The starting design was a 125-residue nanobody, modelled against the helices and a neighbouring strand of a plasmid stabilization system protein from the Bacteroidota/Chlorobiota group.

Target: MSRKVFLSKTAEKKLDKLFKYLITEWSVKVKTDFVEKLDSSLEIIKKQPEIFPESKKGEGLKKCVITKQTILYYRYNSKRINIVTLFDTRQNPKKLDKEI

Starting binder: DVQLVESGGGLVQPGGSLRLSCAASGFSVLIESTGWFRQAPGKEREFIGAIRVSDGSTYYAVSEKGRFTISRDNSKNTLYLQMNSLRPEDTAVYYCAASYFRPPNLENPNYVDYWGQGTLVTVSS

Backbone model:
């Protein structure tokens, strides 16, 4: 059983910027490798959204580590998975509060 | 496992019409757009246009002159290219494409993430 995945506007904007950054400053291969990790994680979340840790930053907020530099934050219900944001772990954690 | 399979190419007379299809499978939520390119002999791949997967909105290449219409059947996950008033210079291999980027970005082919195998369209009298 799979829930439908929705990206918030914040997550969409961050992904667009991240993908362009990876292509421009690194390579198409680096971007492709990141997308494969992200897709893999999204498939796991779709099938078993409960297995990833709950974040202390908000009620019902889950977090999934994509890479050392990128954490995916989401919420879910019986029908939907809402991708709230992606967070760069090198940034001040208080910036996350504005996005959740 | 994104797969894109074009069909519908062939020989057509000048002034004629042709509809190309692209059967798609394996799209994740991250795929933002799907669209059409073409490549004439000895030329670079040229963007024709694309549809944003999330809302069905279309974007046509700046160079597109209104003879081509892109549409998508979401229930069959199939992209179409309706080509009208065909001319000999439309002779090319036509490629289906999918991308993690929104349609205007596909003006640069480097932003395409997946390509089909192509289908040949020949416009000749």

All structures, and all gains or losses in binding, were computed rather than measured. Numbering is sequential along each chain and follows no antibody scheme.

In the binder's CDR1, Ser28 hydrogen-bonded to target Asp39, Val29 rested on target Val5, and Leu30 lay against target Leu38 and Leu42. Binder Glu32 sat near the like charge of target Glu12, which formed salt bridges with Arg52 of CDR2 and Arg102 of CDR3. Also in CDR3, Tyr100, Phe101 and Tyr111 covered a patch made of target Phe19, Lys20, Ile23 and Val35. Binder Asn105 hydrogen-bonded to target Lys20, and binder Asp113 paired with target Lys31.

## Design 1: R102L

R102L replaced the CDR3 arginine that formed a salt bridge with target Glu12. The predicted verdict was neutral, and the starting design remained the current lead. Leucine only grazed target Asp16, which suggests that the bridge had contributed little.

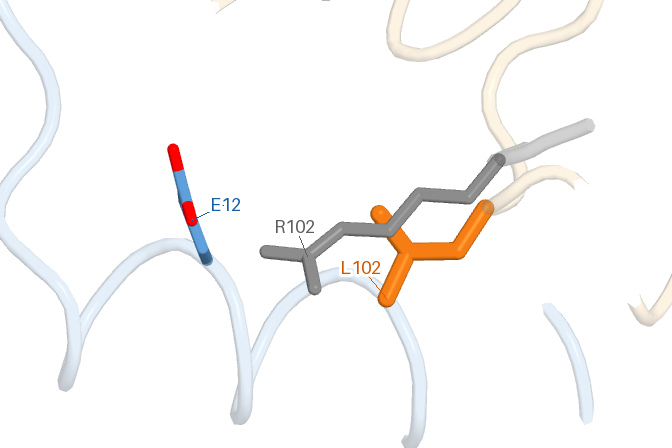
R102L beside target Glu12, with the old side chain in gray, the new one in orange and the target residue in blue. In every panel, a dashed line is a polar contact in that particular model; the discussion ignores those that don't recur across predictions.

## Design 2: Y100L

Y100L removed the CDR3 ring lying against target Phe19 and Val35. Against the current lead, predicted binding was far weaker. The variant had no reliable pose, but leucine probably could not cover this hydrophobic patch as a broad, flat ring did.

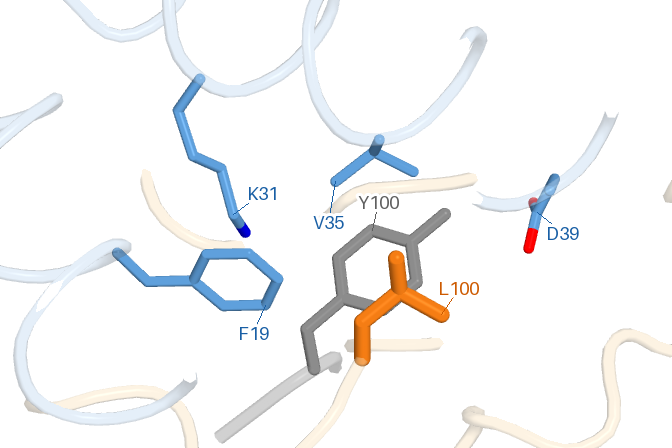
Y100L with target Phe19, Lys31, Val35 and Asp39.

## Design 3: Y100R + F101I

Y100R + F101I replaced adjacent CDR3 rings, the first touching target Phe19 and Val35, the second target Phe19, Lys20 and Ile23. The variant was predicted to lose much of its affinity. Its placement was uncertain. Putting a charge on a nonpolar surface may have hurt, although the two effects could not be separated.

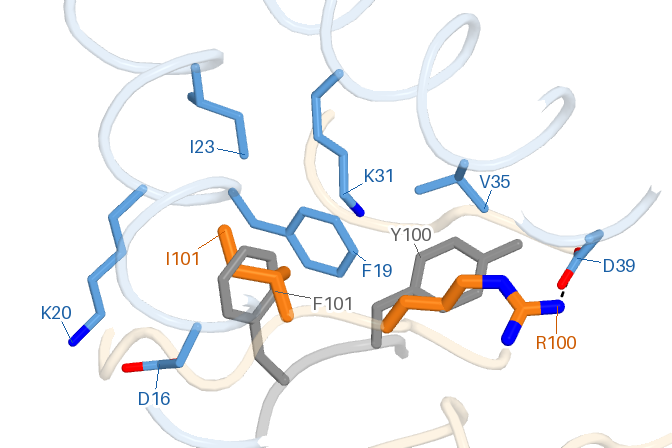
Y100R + F101I with target residues including Phe19, Lys20, Ile23 and Val35.

## Design 4: Y100K

Y100K put lysine where the binder's tyrosine met target Phe19 and Val35. Computed affinity decreased relative to the current lead. No dependable pose emerged, though a flexible, charged chain would seem a poor partner for those two nonpolar residues.

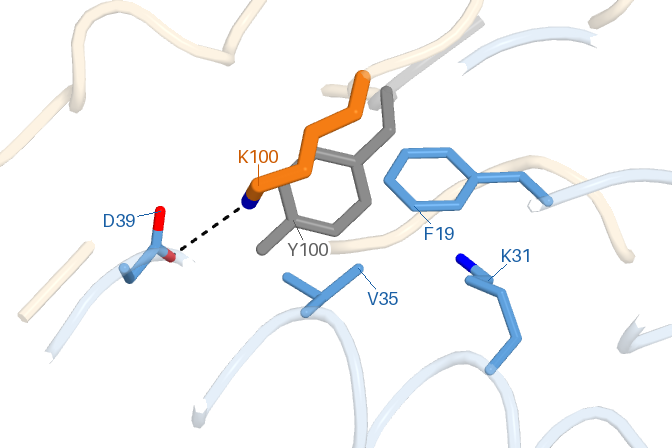
Y100K near target Phe19, Lys31, Val35 and Asp39.

## Design 5: S28R + N105D

S28R + N105D changed the CDR1 serine hydrogen-bonded to target Asp39 and the CDR3 asparagine hydrogen-bonded to target Lys20. Binding was expected to stay level, and the pair was not kept. Both bonds became salt bridges, while binder Leu30 reached target Leu7 and binder Tyr100 hydrogen-bonded to target Asp39. The new aspartate also lay near target Asp16, and that repulsion may have offset the added contacts.

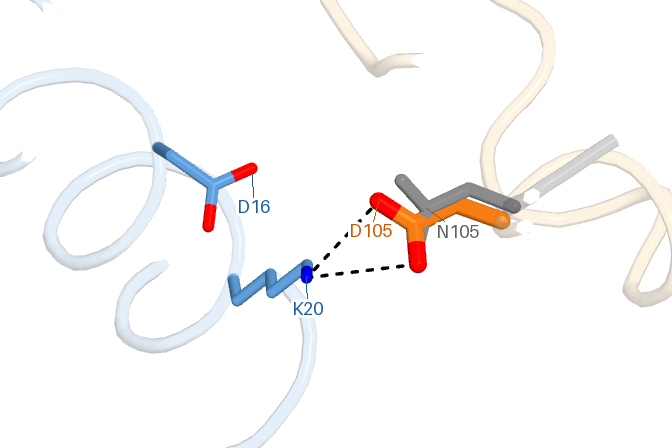
N105D with target Asp16 and Lys20.

## Design 6: N105S

N105S shortened the CDR3 side chain that hydrogen-bonded to target Lys20. The predicted verdict was a gain, and this design became the current lead. Serine made the same bond, so the contacts did not explain the improvement. A smaller polar group may simply have fitted more easily.

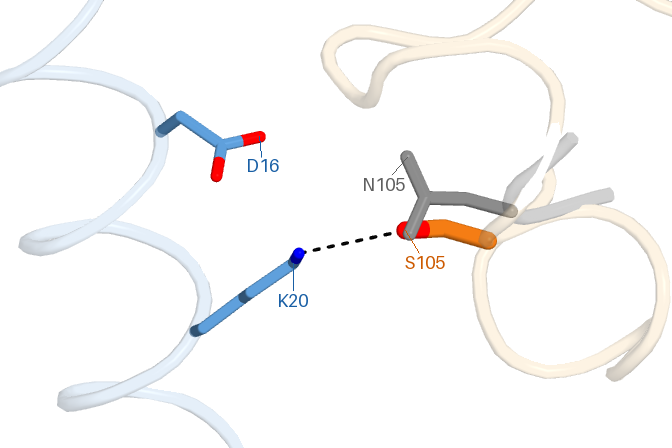
N105S beside target Asp16 and Lys20.

## Design 7: V53W + E107I

V53W + E107I altered a CDR2 and a CDR3 residue, neither in consistent contact with the target. Compared with the current lead, modelled binding was far weaker. The binder could not be placed reliably, leaving no contacts to explain the loss. Either substitution might have disturbed the shape of its loop.

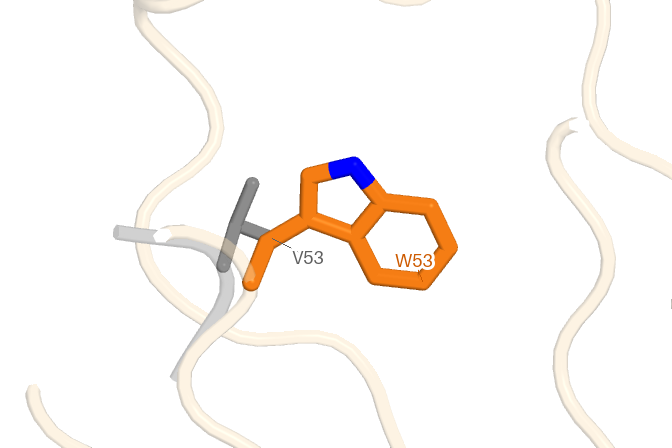
V53W laid onto the earlier design's pose, with no target residue close enough to draw.

## Design 8: V29G + R102G

V29G + R102G removed the CDR1 side chain resting on target Val5 and Leu7, along with the CDR3 bridge to target Glu12. The variant was predicted to lose affinity heavily. Its pose was unresolved. Lost packing on the strand and the extra flexibility of two glycines were both plausible causes.

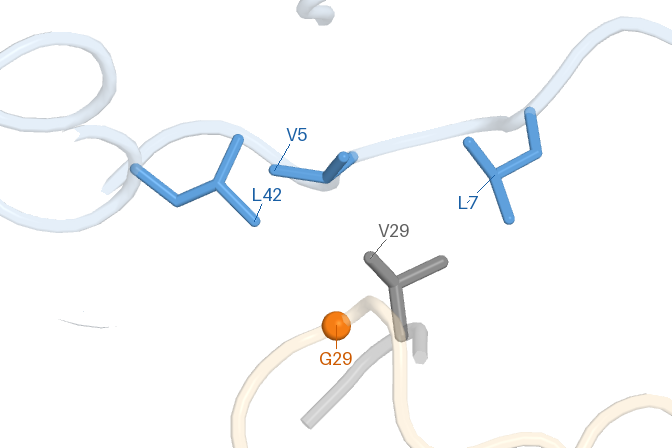
V29G with target Val5, Leu7 and Leu42.

## Design 9: L30R

L30R replaced the CDR1 leucine nestled against target Leu38, Asp39 and Leu42. With the current lead as reference, computed affinity fell sharply. No trustworthy pose was found. Despite the nearby aspartate, this leucine-lined site probably could not accommodate a long, charged side chain.

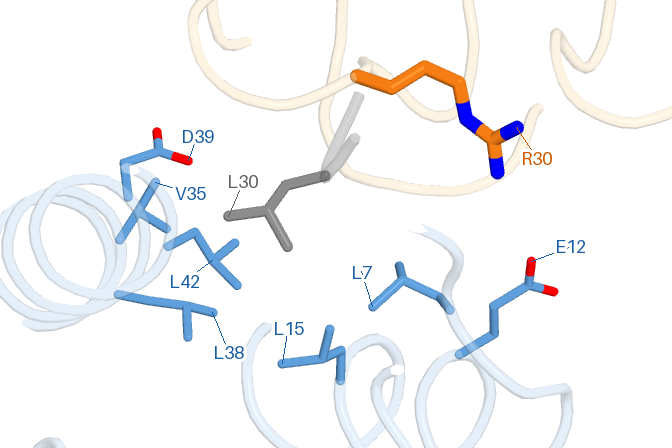
L30R laid onto the earlier design's pose, among target residues including Leu7, Leu38, Asp39 and Leu42.

## Design 10: D113W

D113W exchanged the CDR3 aspartate paired with target Lys31 for tryptophan. Binding was expected to drop far below that of the current lead. The geometry of the complex was uncertain, but tryptophan cannot form the salt bridge, and its bulk may have added to the cost.

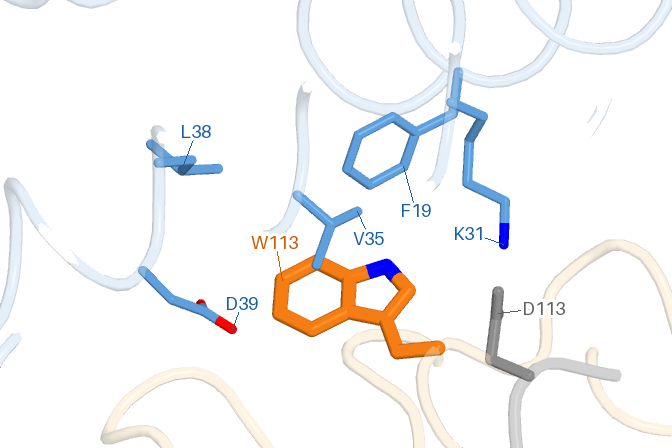
D113W with target residues including Phe19, Lys31 and Val35.

## Design 11: Y100M

Y100M substituted methionine for the binder's ring on target Phe19 and Val35. The predicted verdict was a large loss. The variant lacked a convincing pose. Taken with the leucine result, this suggested that hydrophobicity alone was insufficient and that tyrosine's shape, or possibly its hydroxyl, mattered.

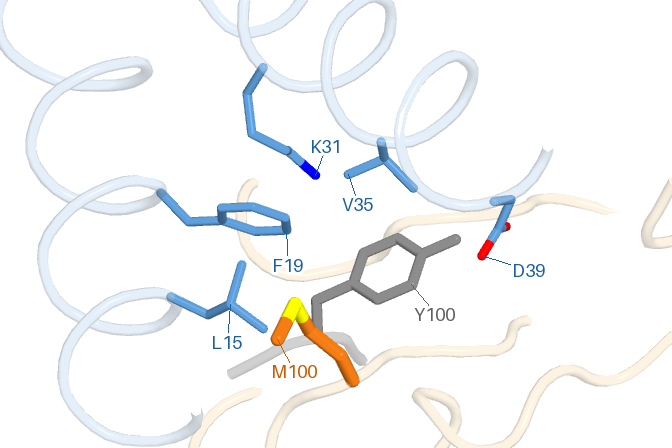
Y100M with target Leu15, Phe19, Lys31, Val35 and Asp39.

## Design 12: F101L

F101L replaced the CDR3 ring touching target Phe19, Lys20 and Ile23. Predicted binding was stronger, and the substitution joined N105S in the current lead. Leucine held on to target Phe19 and Lys20, while binder Arg102 now lay against target Asp16 and made a backbone hydrogen bond to it. The smaller side chain may have let the loop settle closer to the helix.

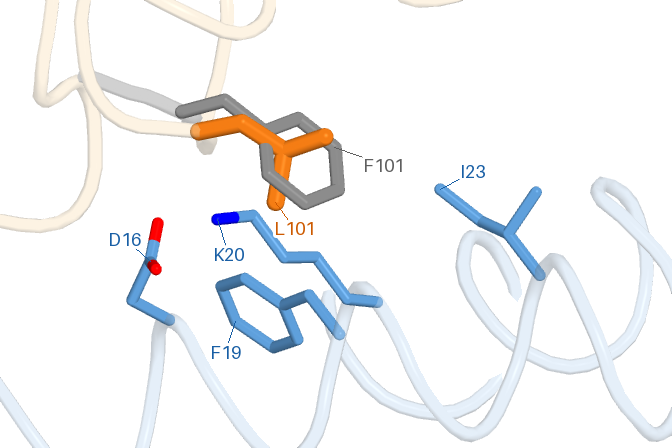
F101L with target Asp16, Phe19, Lys20 and Ile23.

## Design 13: S105W

S105W enlarged the CDR3 serine, which by now only brushed target Lys20. The variant was predicted to lose a great deal of affinity. Tryptophan leaned on that lysine and binder Tyr111 reached target Val28, but the backbone bond from binder Arg102 to target Asp16 disappeared. The bulky ring probably pushed the loop out of position.

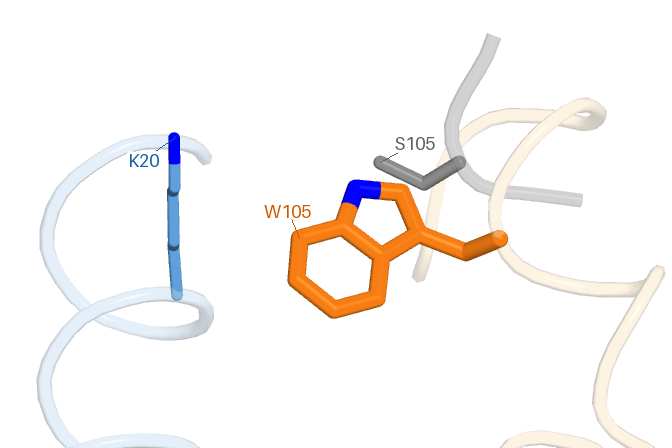
S105W beside target Lys20.

## Design 14: R102Y

R102Y changed the CDR3 arginine that lay along target Lys13 and Asp16, with its backbone bonded to the latter. Computed affinity was maintained, and the current lead stood. Tyrosine kept that bond, contacted target Glu12 and Asp16, and hydrogen-bonded to the backbone of target Lys13. The new contacts were apparently worth about as much as the old.

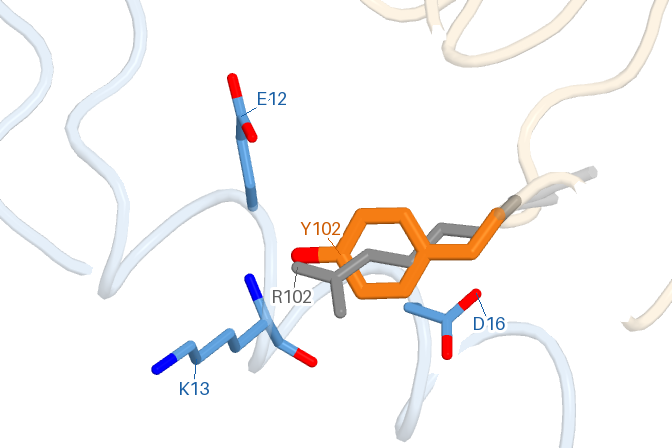
R102Y with target Glu12, Lys13 and Asp16.

## Design 15: L101H + D113E

L101H + D113E altered two CDR3 residues, the leucine on target Phe19 and Lys20 and the aspartate bridging to target Lys31. Binding was expected to decrease steeply from the current lead. No clear pose was obtained. Histidine may have been too polar for the patch, or glutamate too long for the bridge, but neither was tested alone.

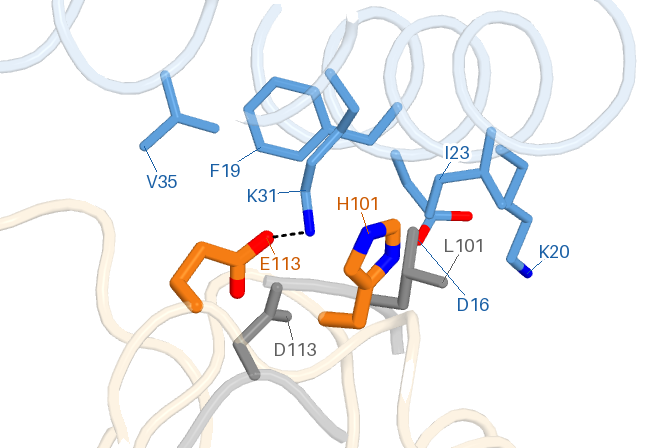
L101H + D113E with target residues including Phe19, Lys20 and Lys31.

## Design 16: S28H

S28H replaced the CDR1 serine hydrogen-bonded to target Asp39. The computed verdict was a large loss. The binder's position was left in doubt. Size alone seemed an unlikely cause, since arginine had been tolerated here alongside N105D. A rigid ring may have been unable to meet the aspartate as serine or a flexible arginine could.

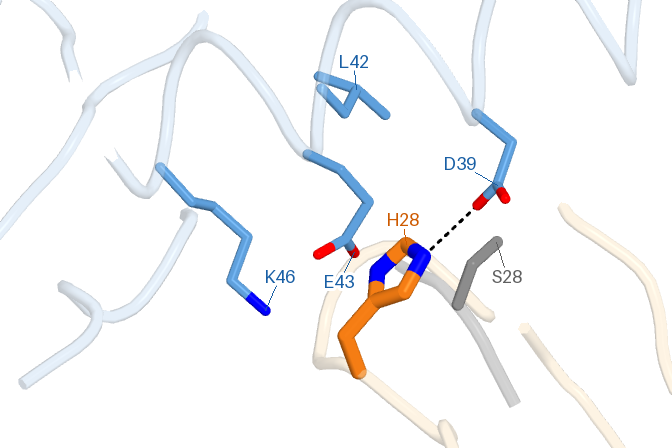
S28H with target Asp39, Leu42, Glu43 and Lys46.

## Design 17: R102S

R102S put serine in place of the CDR3 arginine lying against target Lys13 and Asp16. Modelled binding was stronger than for the current lead, and the substitution was carried forward. Serine hydrogen-bonded to target Asp16 through both backbone and side chain, which probably anchored the loop better. Target Glu12 meanwhile lost its bridge to binder Arg52 and gained a hydrogen bond from binder Ser54.

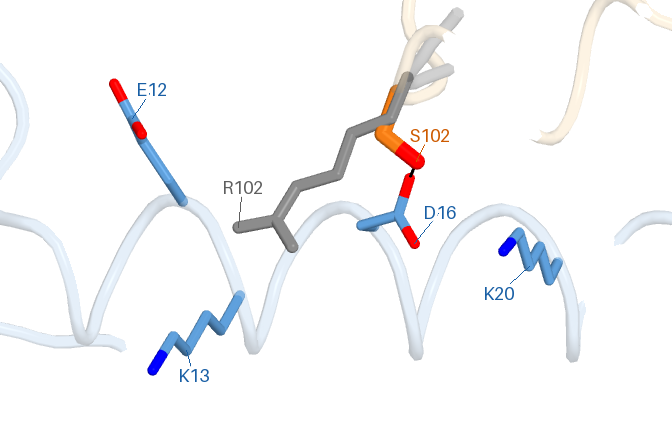
R102S with target Glu12, Lys13, Asp16 and Lys20.

## Design 18: E32T

E32T removed the CDR1 negative charge near target Glu12 and Asp16. The variant was predicted to keep the affinity of the current lead and was not adopted. Threonine made no lasting contact, and binder Arg52 regained its bridge to target Glu12. Any repulsion from the glutamate had presumably been mild.

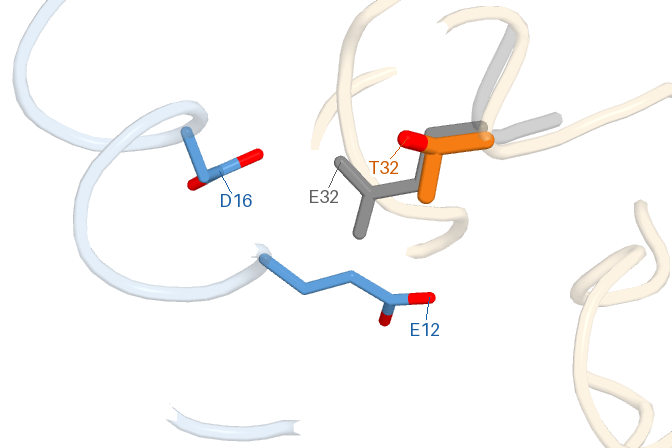
E32T near target Glu12 and Asp16.

## Design 19: S54H + S102Y

S54H + S102Y replaced the CDR2 serine hydrogen-bonded to target Glu12 and the CDR3 serine bonded to target Asp16. Computed affinity increased, and both substitutions were kept. Histidine rested against target Glu12, whose bridge to binder Arg52 returned. Tyrosine spread over target Glu12, Lys13 and Asp16, keeping the backbone bond to the aspartate and adding a hydrogen bond to the lysine's backbone. Broader coverage of the helix may explain the gain, which could be credited only to the pair.

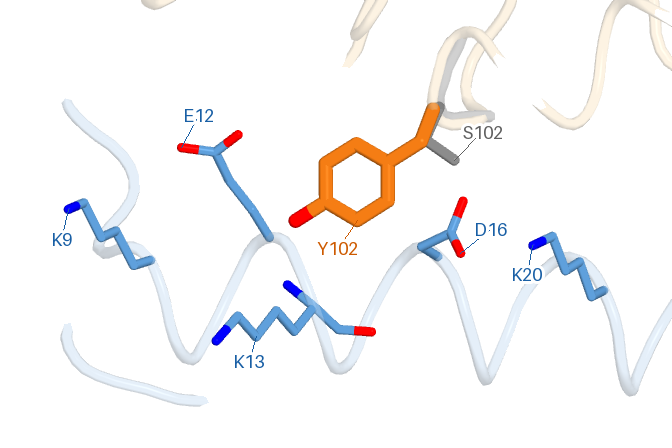
S102Y with target Lys9, Glu12, Lys13, Asp16 and Lys20.

## The resulting binder and its site

The best design of the series carried S54H + F101L + R102Y + N105S relative to the start. It was predicted to bind far better than the starting design, and its interface was modelled with confidence.

Final binder: DVQLVESGGGLVQPGGSLRLSCAASGFSVLIESTGWFRQAPGKEREFIGAIRVHDGSTYYAVSEKGRFTISRDNSKNTLYLQMNSLRPEDTAVYYCAASYLYPPSLENPNYVDYWGQGTLVTVSS

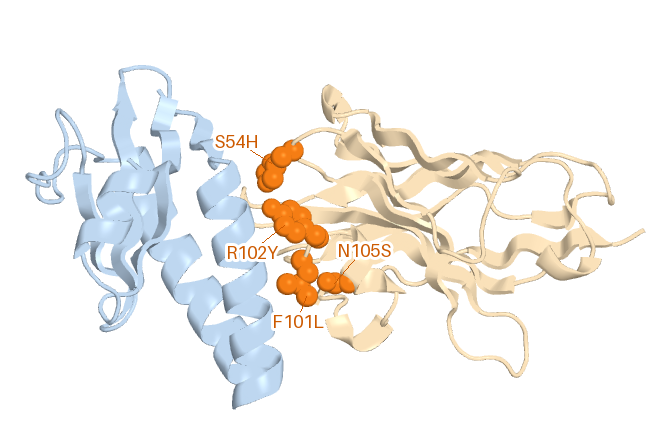
The whole final complex, with the target in pale blue, the binder in pale orange and the side chains that differ from the start as orange spheres.

The predictions favored a hydrophobic core, with binder Tyr100 on target Phe19 and Val35, binder Leu30 on target Leu38 and Leu42, and probably binder Val29 on the strand. Binder position 100 accepted none of the replacements tried, whereas position 101 did better with leucine than with phenylalanine.

Around that core, they favored short polar side chains: binder Ser28 facing target Asp39, binder Ser105 facing target Lys20, and binder Asp113 paired with target Lys31. Binder position 102 was permissive, but the better designs shared its backbone hydrogen bond to target Asp16, and the best combined tyrosine there with histidine at position 54.

Adding salt bridges or removing a like charge brought no predicted benefit where it was tried. The changes to avoid were positive charge at binder positions 30 and 100, loss of the ring at 100, new rings at 28, 105 or 113, and glycine at 29 and 102 together.